# Antibody side chains at the surface of a Shinella DUF982 protein

The target is a DUF982 domain-containing protein from Shinella. The site of interest spans a helical face and neighboring strand and loop segments.

Target sequence: MRVPVLVDWPASVIVNLDELGGPQIVGSTREAAFLLMQFWPTRRGQAFGEALRLCADALDAHVDPKVARRAFLKAAEEAGIVVRLH

Starting antibody Fv: VH: EVQLVQSGAEVKKPGESLKISCKGSGYTGSINGIGWVRQMPGKGLEWMGIIKLDTSFTRYSPSFQGQVTISADKSITTAYLQWSSLKASDTAMYYCARFEFTGSESILHWGQGTLVTVSS VL: DIVMTQTPLSSPVTLGQPASISCRSSQSLPDIFGLSMLYWLQQRPGQPPRLLIYEISKRYSGVPDRFSGSGAGTDFTLKISRVEAEDVGVYYCMQLRNFIGTFGGGTKVEIK

Co-folded model of the target and the binder:
Amino acid sequence: MRVPVLVDWPASVIVNLDELGGPQIVGSTREAAFLLMQFWPTRRGQAFGEALRLCADALDAHVDPKVARRAFLKAAEEAGIVVRLH
Amino acid sequence: EVQLVQSGAEVKKPGESLKISCKGSGYTGSINGIGWVRQMPGKGLEWMGIIKLDTSFTRYSPSFQGQVTISADKSITTAYLQWSSLKASDTAMYYCARFEFTGSESILHWGQGTLVTVSS
Amino acid sequence: DIVMTQTPLSSPVTLGQPASISCRSSQSLPDIFGLSMLYWLQQRPGQPPRLLIYEISKRYSGVPDRFSGSGAGTDFTLKISRVEAEDVGVYYCMQLRNFIGTFGGGTKVEIK
Repeated sequence: MRVPVLVDWPASVIVNLDELGGPQIVGSTREAAFLLMQFWPTRRGQAFGEALRLCADALDAHVDPKVARRAFLKAAEEAGIVVRLH
Repeated sequence: EVQLVQSGAEVKKPGESLKISCKGSGYTGSINGIGWVRQMPGKGLEWMGIIKLDTSFTRYSPSFQGQVTISADKSITTAYLQWSSLKASDTAMYYCARFEFTGSESILHWGQGTLVTVSS
Repeated sequence: DIVMTQTPLSSPVTLGQPASISCRSSQSLPDIFGLSMLYWLQQRPGQPPRLLIYEISKRYSGVPDRFSGSGAGTDFTLKISRVEAEDVGVYYCMQLRNFIGTFGGGTKVEIK
């Protein structure tokens, strides 16, 4: 049985996570929240804290998913794990 | 529905090597891996470790670190569990479990099991 | 290294009566965003495990609504509201934080 992949972001963000052995393609707020919670390389940093908060707000439908995407990207930049495609 | 197919039962002698397989059908999750679980006769379930097929990243439970090798062949969506030298205490049922996170669900699919019997 | 302690070891139940299975983790399981990696599995006699509950309380597709999961932090519960003959088997809680899984010791549900 196949389960559809949730995609609610207009463009994916790719992050390199040592805890998962390499690049992860992230296309949704729920995926981003999962990675921040379970596999993020540090639990410190202003952008990390903002990403947690804004992903939670987006999952509660208090902000647009695009806001969570920008926060996640900033957290990935802060952690030095962004894989740029454009 | 089962989307994991494991290799057939094995009867082996102590000291022999063995490699068993778990083949997944289709890649659907954005974050996934194949884990291996041991169930010794009459006992509960024990997590052995997990491998991500896309990166071959492997993480073992501490009690199984150095005792077995988990590997993968990404081209055929298959994970392996391997012993270099079997012991009688390796007699057990071995399950594979596919962890799959789609953004909507974080679920486990279970294979049918591979019985390994190690006896003199 | 998260230890899952499951009680009772055995739960003999009269057909049609409820059953309740408890699972306690040695560390608090993350629950931010409701994305806890806490599972309940059923293993019928002679069969592989099957998923019943994921993310503490979500029923997997095809699981009857008499099964429910609840809990937070370190304390989790599986309830079967009315046990049927097909529910005989061993039930396991499981956590999968950081891909290091651990199982409870199992609870055998049987008809008395």

Numbering runs sequentially along each chain, without an antibody scheme. All structures, and all verdicts on whether binding rises, falls or holds, are computed rather than measured. Each design is built from and compared with the baseline, the best design so far.

## CDR-L1 and the heavy-chain loops

The first design makes light Met37→Glu, replacing a CDR-L1 side chain that rests against target Phe34. The antibody ends up binding worse in the prediction. No reliable pose emerges, but a carboxylate is probably a poor neighbor for a nonpolar ring.

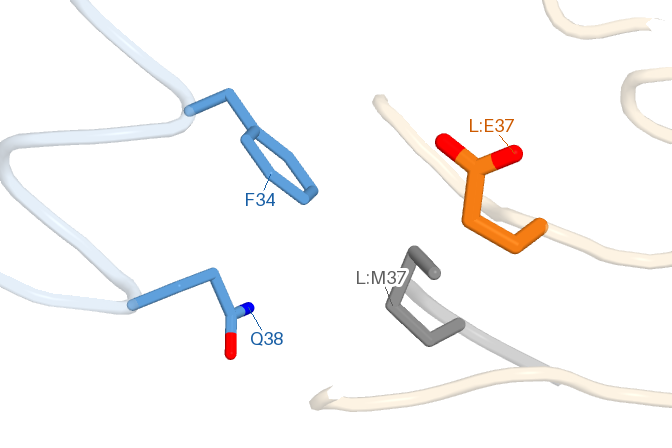
Light Met37→Glu, with the old side chain gray, the new one orange, and target Phe34 and Gln38 blue. The close-ups each come from a single predicted structure, whose polar contacts are dashed; the text counts only contacts that most of the models share.

Next come heavy Thr55→His and heavy Gly103→Tyr. The threonine hydrogen-bonds to the backbone of target Leu20 and touches target Gly21, while the glycine's backbone bonds to target Arg30. The short version: likely worse binding. The pose is uncertain, and either larger side chain could be crowding a close contact.

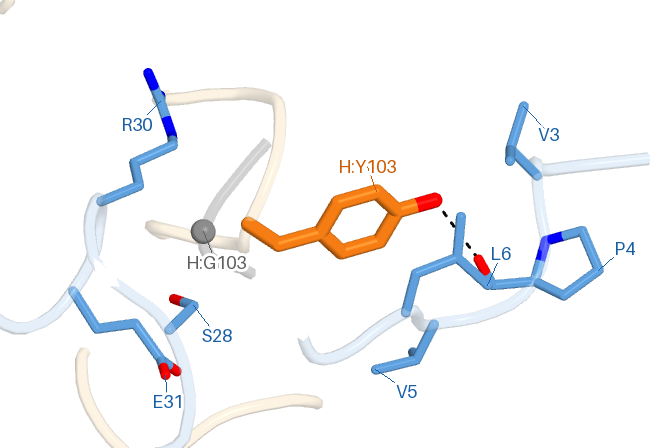
Heavy Gly103→Tyr, with target residues including Leu6, Arg30 and Glu31.

Heavy Ser104→Tyr alters a CDR-H3 residue that grazes target Leu6 and Arg30. Bearing this change, the antibody is predicted to bind far less strongly. There may be too little room for the ring, though no dependable pose confirms this.

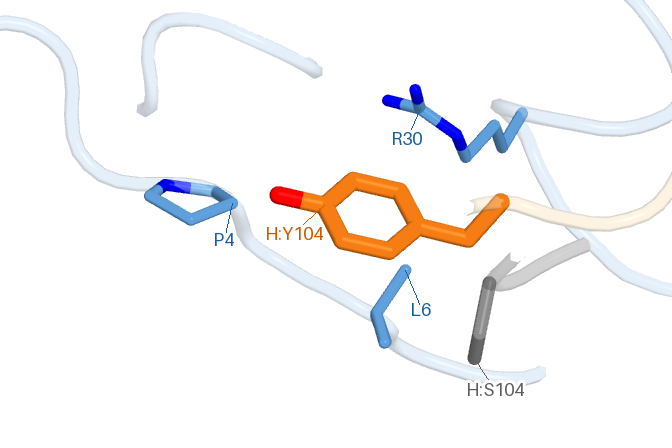
Heavy Ser104→Tyr beside target Pro4, Leu6 and Arg30.

Heavy Asp54→Ser changes a CDR-H2 residue with no lasting target contact. In its presence, computed binding appears diminished. The antibody cannot be placed reliably, and the contacts do not explain the loss.

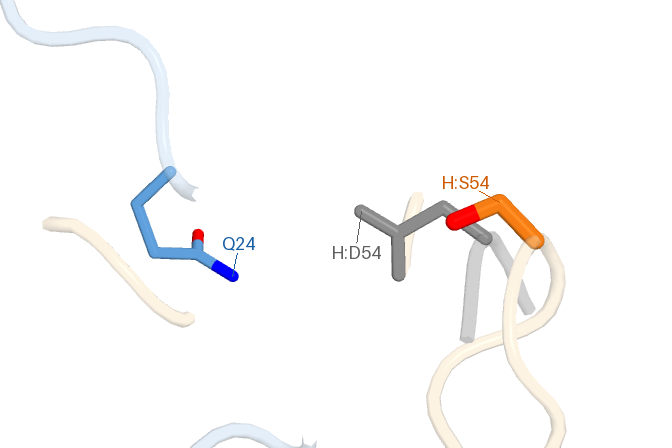
Heavy Asp54→Ser laid onto the baseline's pose, with target Gln24.

In CDR-H3, heavy Phe101→Leu comes with heavy Ser106→Gln. The phenylalanine lies against target Arg30, Glu31 and Phe34, while the serine has no regular partner. For this design, predicted binding is far better. Heavy Leu101 keeps the contacts with target Glu31 and Phe34, heavy Gln106 skims target Arg30 and Phe34, and light Phe99 now reaches target Phe34 too. The smaller leucine may let the loops settle around that ring, but neither change can be credited alone. Both enter the baseline.

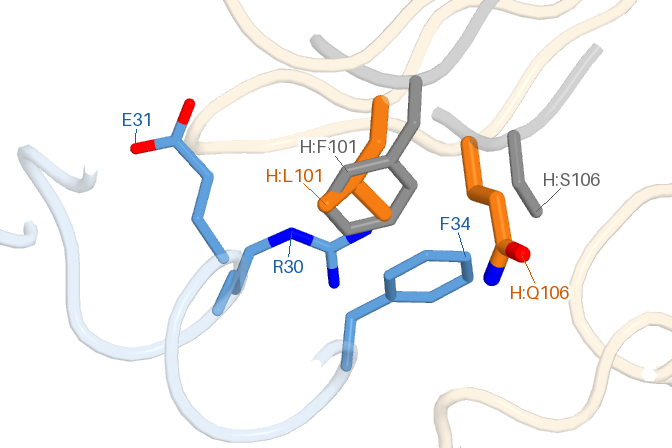
Heavy Phe101→Leu and Ser106→Gln, with target Arg30, Glu31 and Phe34.

## The target's helical face

Light Phe33→Glu replaces a ring nestled among target Ala33, Met37, Leu52, Cys55, Ala56 and Leu59. The antibody ends up with far worse predicted binding. No trustworthy pose results, and the likely cost is stripping water from a charge beside this hydrophobic patch.

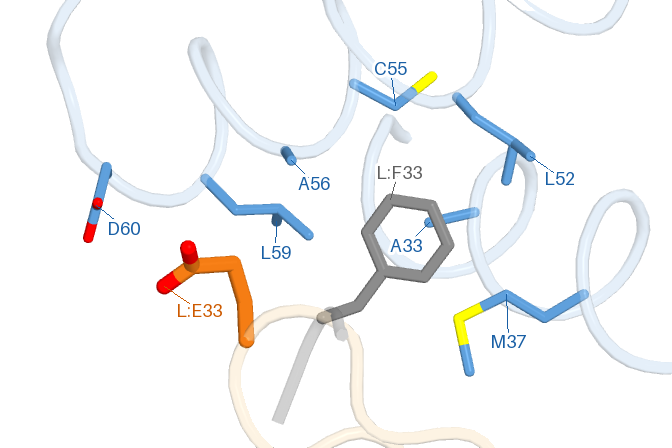
Light Phe33→Glu, with target residues including Met37, Leu52, Leu59 and Asp60.

Heavy Ser30→Glu changes a CDR-H1 residue that hydrogen-bonds to target Glu31. In short, much worse binding is expected. The new geometry is unresolved, but swapping a small hydrogen-bond donor for an acid plausibly sets two negative charges against each other.

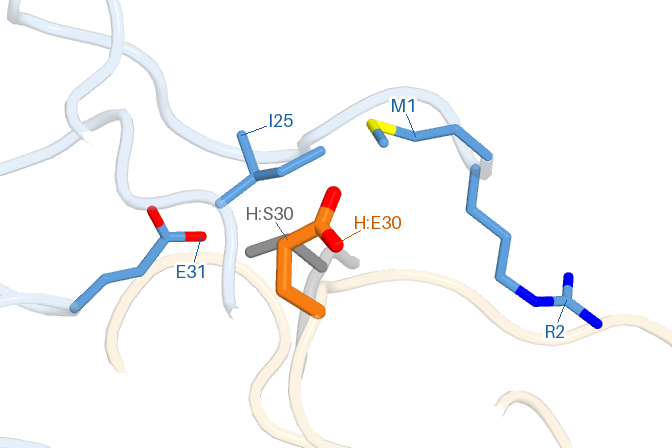
Heavy Ser30→Glu, with target Met1, Arg2, Ile25 and Glu31.

Heavy Ile31→Leu is paired with heavy Glu105→Asp. The isoleucine touches target Glu31, Phe34 and Leu35, and the glutamate's backbone bonds to target Arg30. Bearing both, the antibody is modelled as binding less strongly. Heavy Leu31 misses target Phe34, and the backbones of heavy Asp105 and Thr102 lose their bonds to target Arg30. Even conservative changes seem able to disturb the fit, although their shares here are unknown.

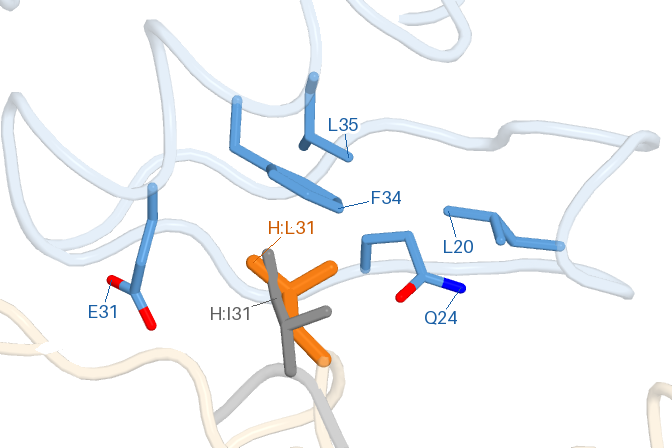
Heavy Ile31→Leu, with target residues including Glu31, Phe34 and Leu35.

Another design combines heavy Phe99→Arg with light Phe33→Met. The heavy-chain ring contacts target Phe34, and the light-chain ring covers the patch around target Leu52 and Ala56. With these changes, computed binding appears sharply diminished. A charge beside target Phe34 is one possible cause, but the pose is unreliable and the methionine may also contribute.

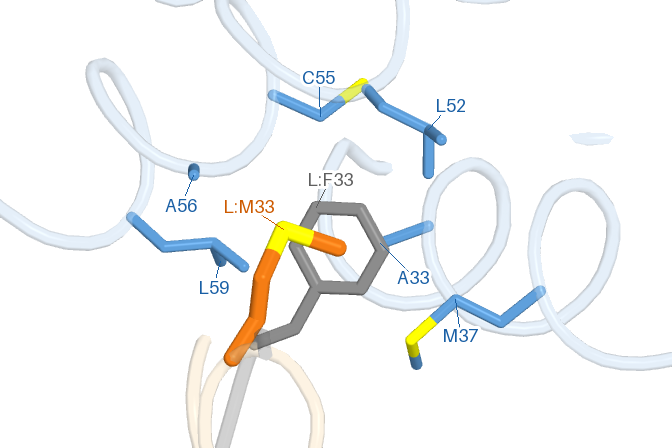
Light Phe33→Met, with target residues including Met37, Leu52 and Ala56.

Heavy Thr102→Tyr alters a residue whose backbone bonds to target Arg30 in the baseline. For this design, predicted binding is far worse. No clear pose is available; perhaps the bulky ring distorts this stretch of CDR-H3.

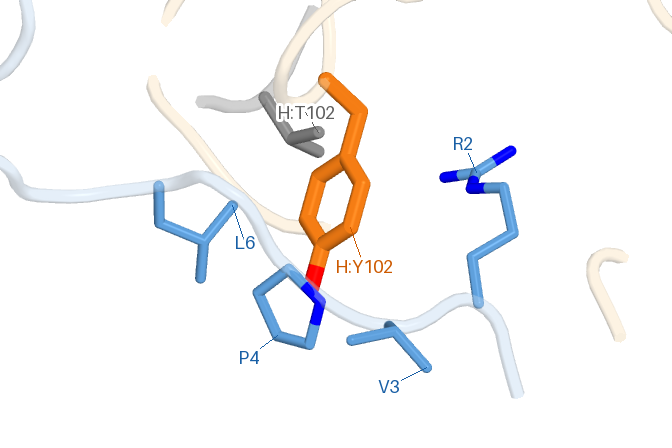
Heavy Thr102→Tyr, with target Arg2, Val3, Pro4 and Leu6.

## CDR-H2 and CDR-L3

Heavy Thr55→Ile replaces the threonine that bonds to the backbone of target Leu20 and touches target Gly21. The antibody ends up binding far worse in the prediction. Isoleucine keeps the glycine contact but loses the bond, heavy Lys52 lets go of target Leu20 and Gln24, and light Phe99 leaves target Phe34. New contacts form elsewhere, but light Arg97 also nears the like-charged target Arg43. The threonine hydroxyl probably helps hold CDR-H2 in place.

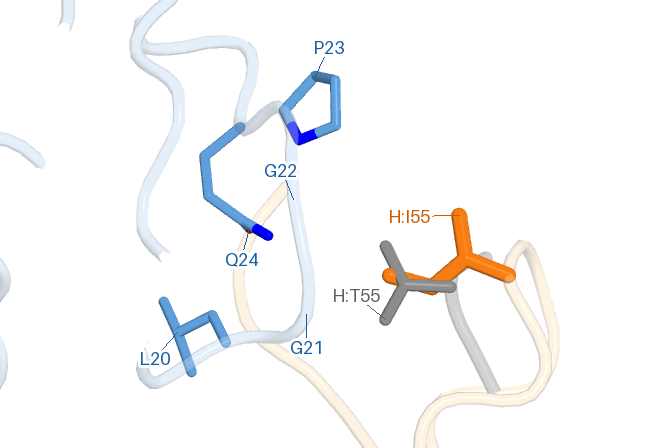
Heavy Thr55→Ile beside target Leu20 through Gln24.

Light Asn98→Lys changes a CDR-L3 residue whose backbone bonds to target Gln38. The short version: better predicted binding. The bond persists, and light Met37 gains a contact with the same glutamine. Closer seating there may explain the gain, since no new salt bridge appears. The lysine joins the baseline.

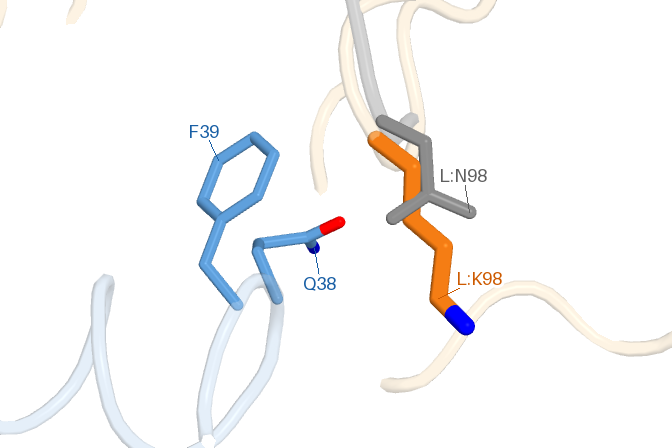
Light Asn98→Lys, with target Gln38 and Phe39.

## Around target Arg30

Heavy Leu101→His accompanies heavy Ser104→Glu. The leucine rests on target Glu31 and Phe34, and the serine brushes target Arg30. Bearing this pair, the antibody is expected to bind far less strongly. Both new residues hydrogen-bond with target Arg30, yet that arginine loses its bonds to the backbones of heavy Thr102 and Glu105 and its contact with light Leu35. The new bonds seem a poor trade for the old network, whichever change is responsible.

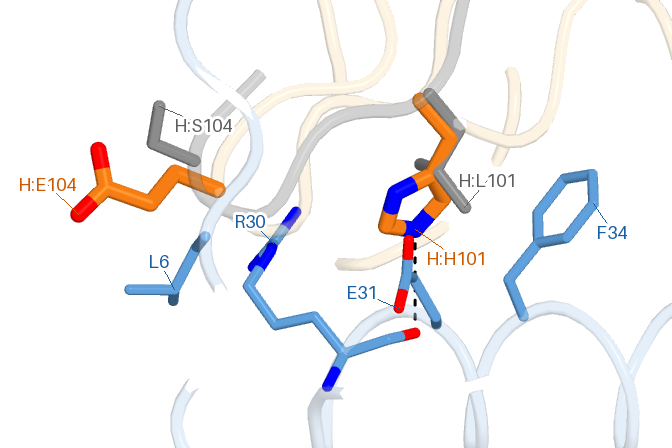
Heavy Leu101→His and Ser104→Glu, with target Leu6, Arg30, Glu31 and Phe34.

Light Glu55→Tyr replaces the CDR-L2 residue that forms a salt bridge with target Arg30. In its presence, modelled binding appears greatly diminished. Tyrosine hardly reaches the arginine, and the backbone bonds from heavy Thr102 and Glu105 vanish again. The acid probably both offsets the arginine's charge and positions it for CDR-H3.

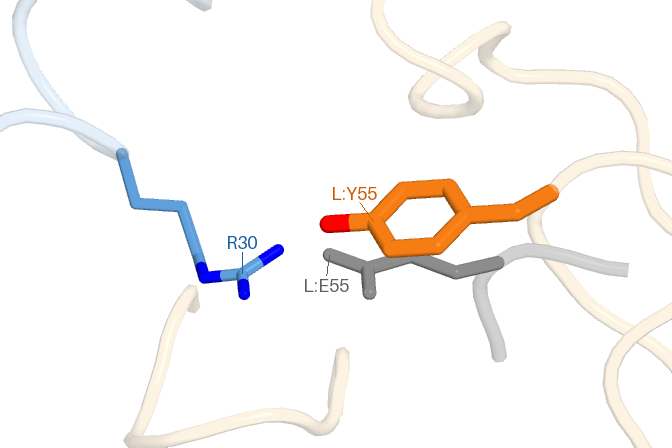
Light Glu55→Tyr, with target Arg30.

## CDR-L1 at the hydrophobic patch

Light Phe33→Gly changes the residue lying across target Ala33, Met37, Leu52, Cys55, Ala56 and Leu59. For this design, predicted binding is better. Glycine only skims target Ala56 and Leu59, but light Ile32 now meets that alanine and heavy Leu101 reaches target Arg30. Heavy Phe57, Phe99 and Gly103 give up contacts, so the contacts alone do not explain the gain. Glycine's flexibility may let the loop sit with less strain. It enters the baseline.

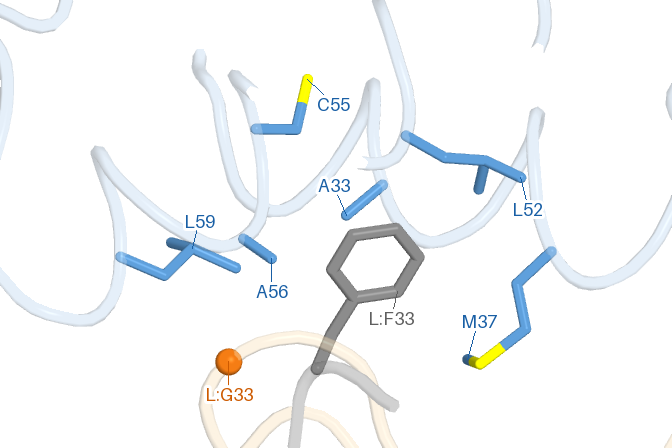
Light Phe33→Gly, with target residues including Met37, Ala56 and Leu59.

Light Ile32→Leu reshapes a side chain touching target Met37 and Ala56. The antibody ends up with about the same predicted binding. Leucine additionally reaches target Ala33 and Leu52, but either aliphatic shape apparently serves. The baseline keeps isoleucine.

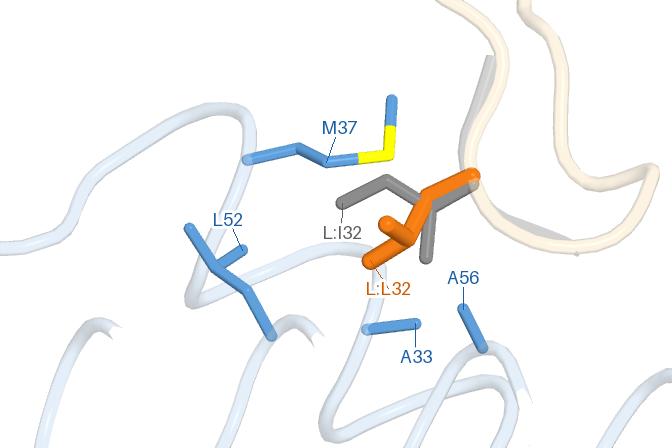
Light Ile32→Leu, with target Ala33, Met37, Leu52 and Ala56.

## The whole interface

The best design carries heavy Phe101→Leu, heavy Ser106→Gln, light Asn98→Lys and light Phe33→Gly. It is predicted to bind far better than the start, with a confidently modelled interface.

Its sequence: VH: EVQLVQSGAEVKKPGESLKISCKGSGYTGSINGIGWVRQMPGKGLEWMGIIKLDTSFTRYSPSFQGQVTISADKSITTAYLQWSSLKASDTAMYYCARFELTGSEQILHWGQGTLVTVSS VL: DIVMTQTPLSSPVTLGQPASISCRSSQSLPDIGGLSMLYWLQQRPGQPPRLLIYEISKRYSGVPDRFSGSGAGTDFTLKISRVEAEDVGVYYCMQLRKFIGTFGGGTKVEIK

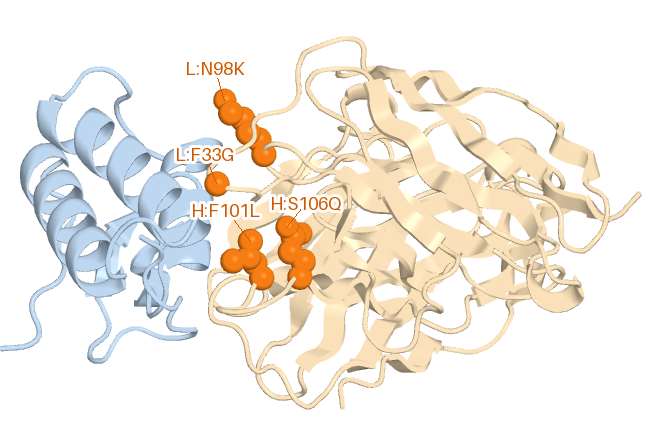
The final complex, with the target pale blue, the antibody pale orange and the changed side chains as orange spheres.

The predictions favor a nonpolar surround for target Phe34, supplied by heavy Ile31 and Leu101 and light Leu35, Met37 and Phe99. Target Arg30 is best served by the acid of light Glu55 together with the backbones of heavy Thr102 and Glu105. Small hydroxyl side chains are favored at heavy Ser30, facing target Glu31, and heavy Thr55, facing the backbone of target Leu20.

Near target Met37 and Ala56, the predictions favor isoleucine or leucine at light position 32, followed by glycine. They also prefer lysine to asparagine at light position 98, and aspartate to serine at heavy position 54. They disfavor charges against the hydrophobic patches, an acid facing target Glu31, and bulky rings at heavy positions 102 and 104. Extra contacts bring no predicted benefit when they come at the expense of the network around target Arg30.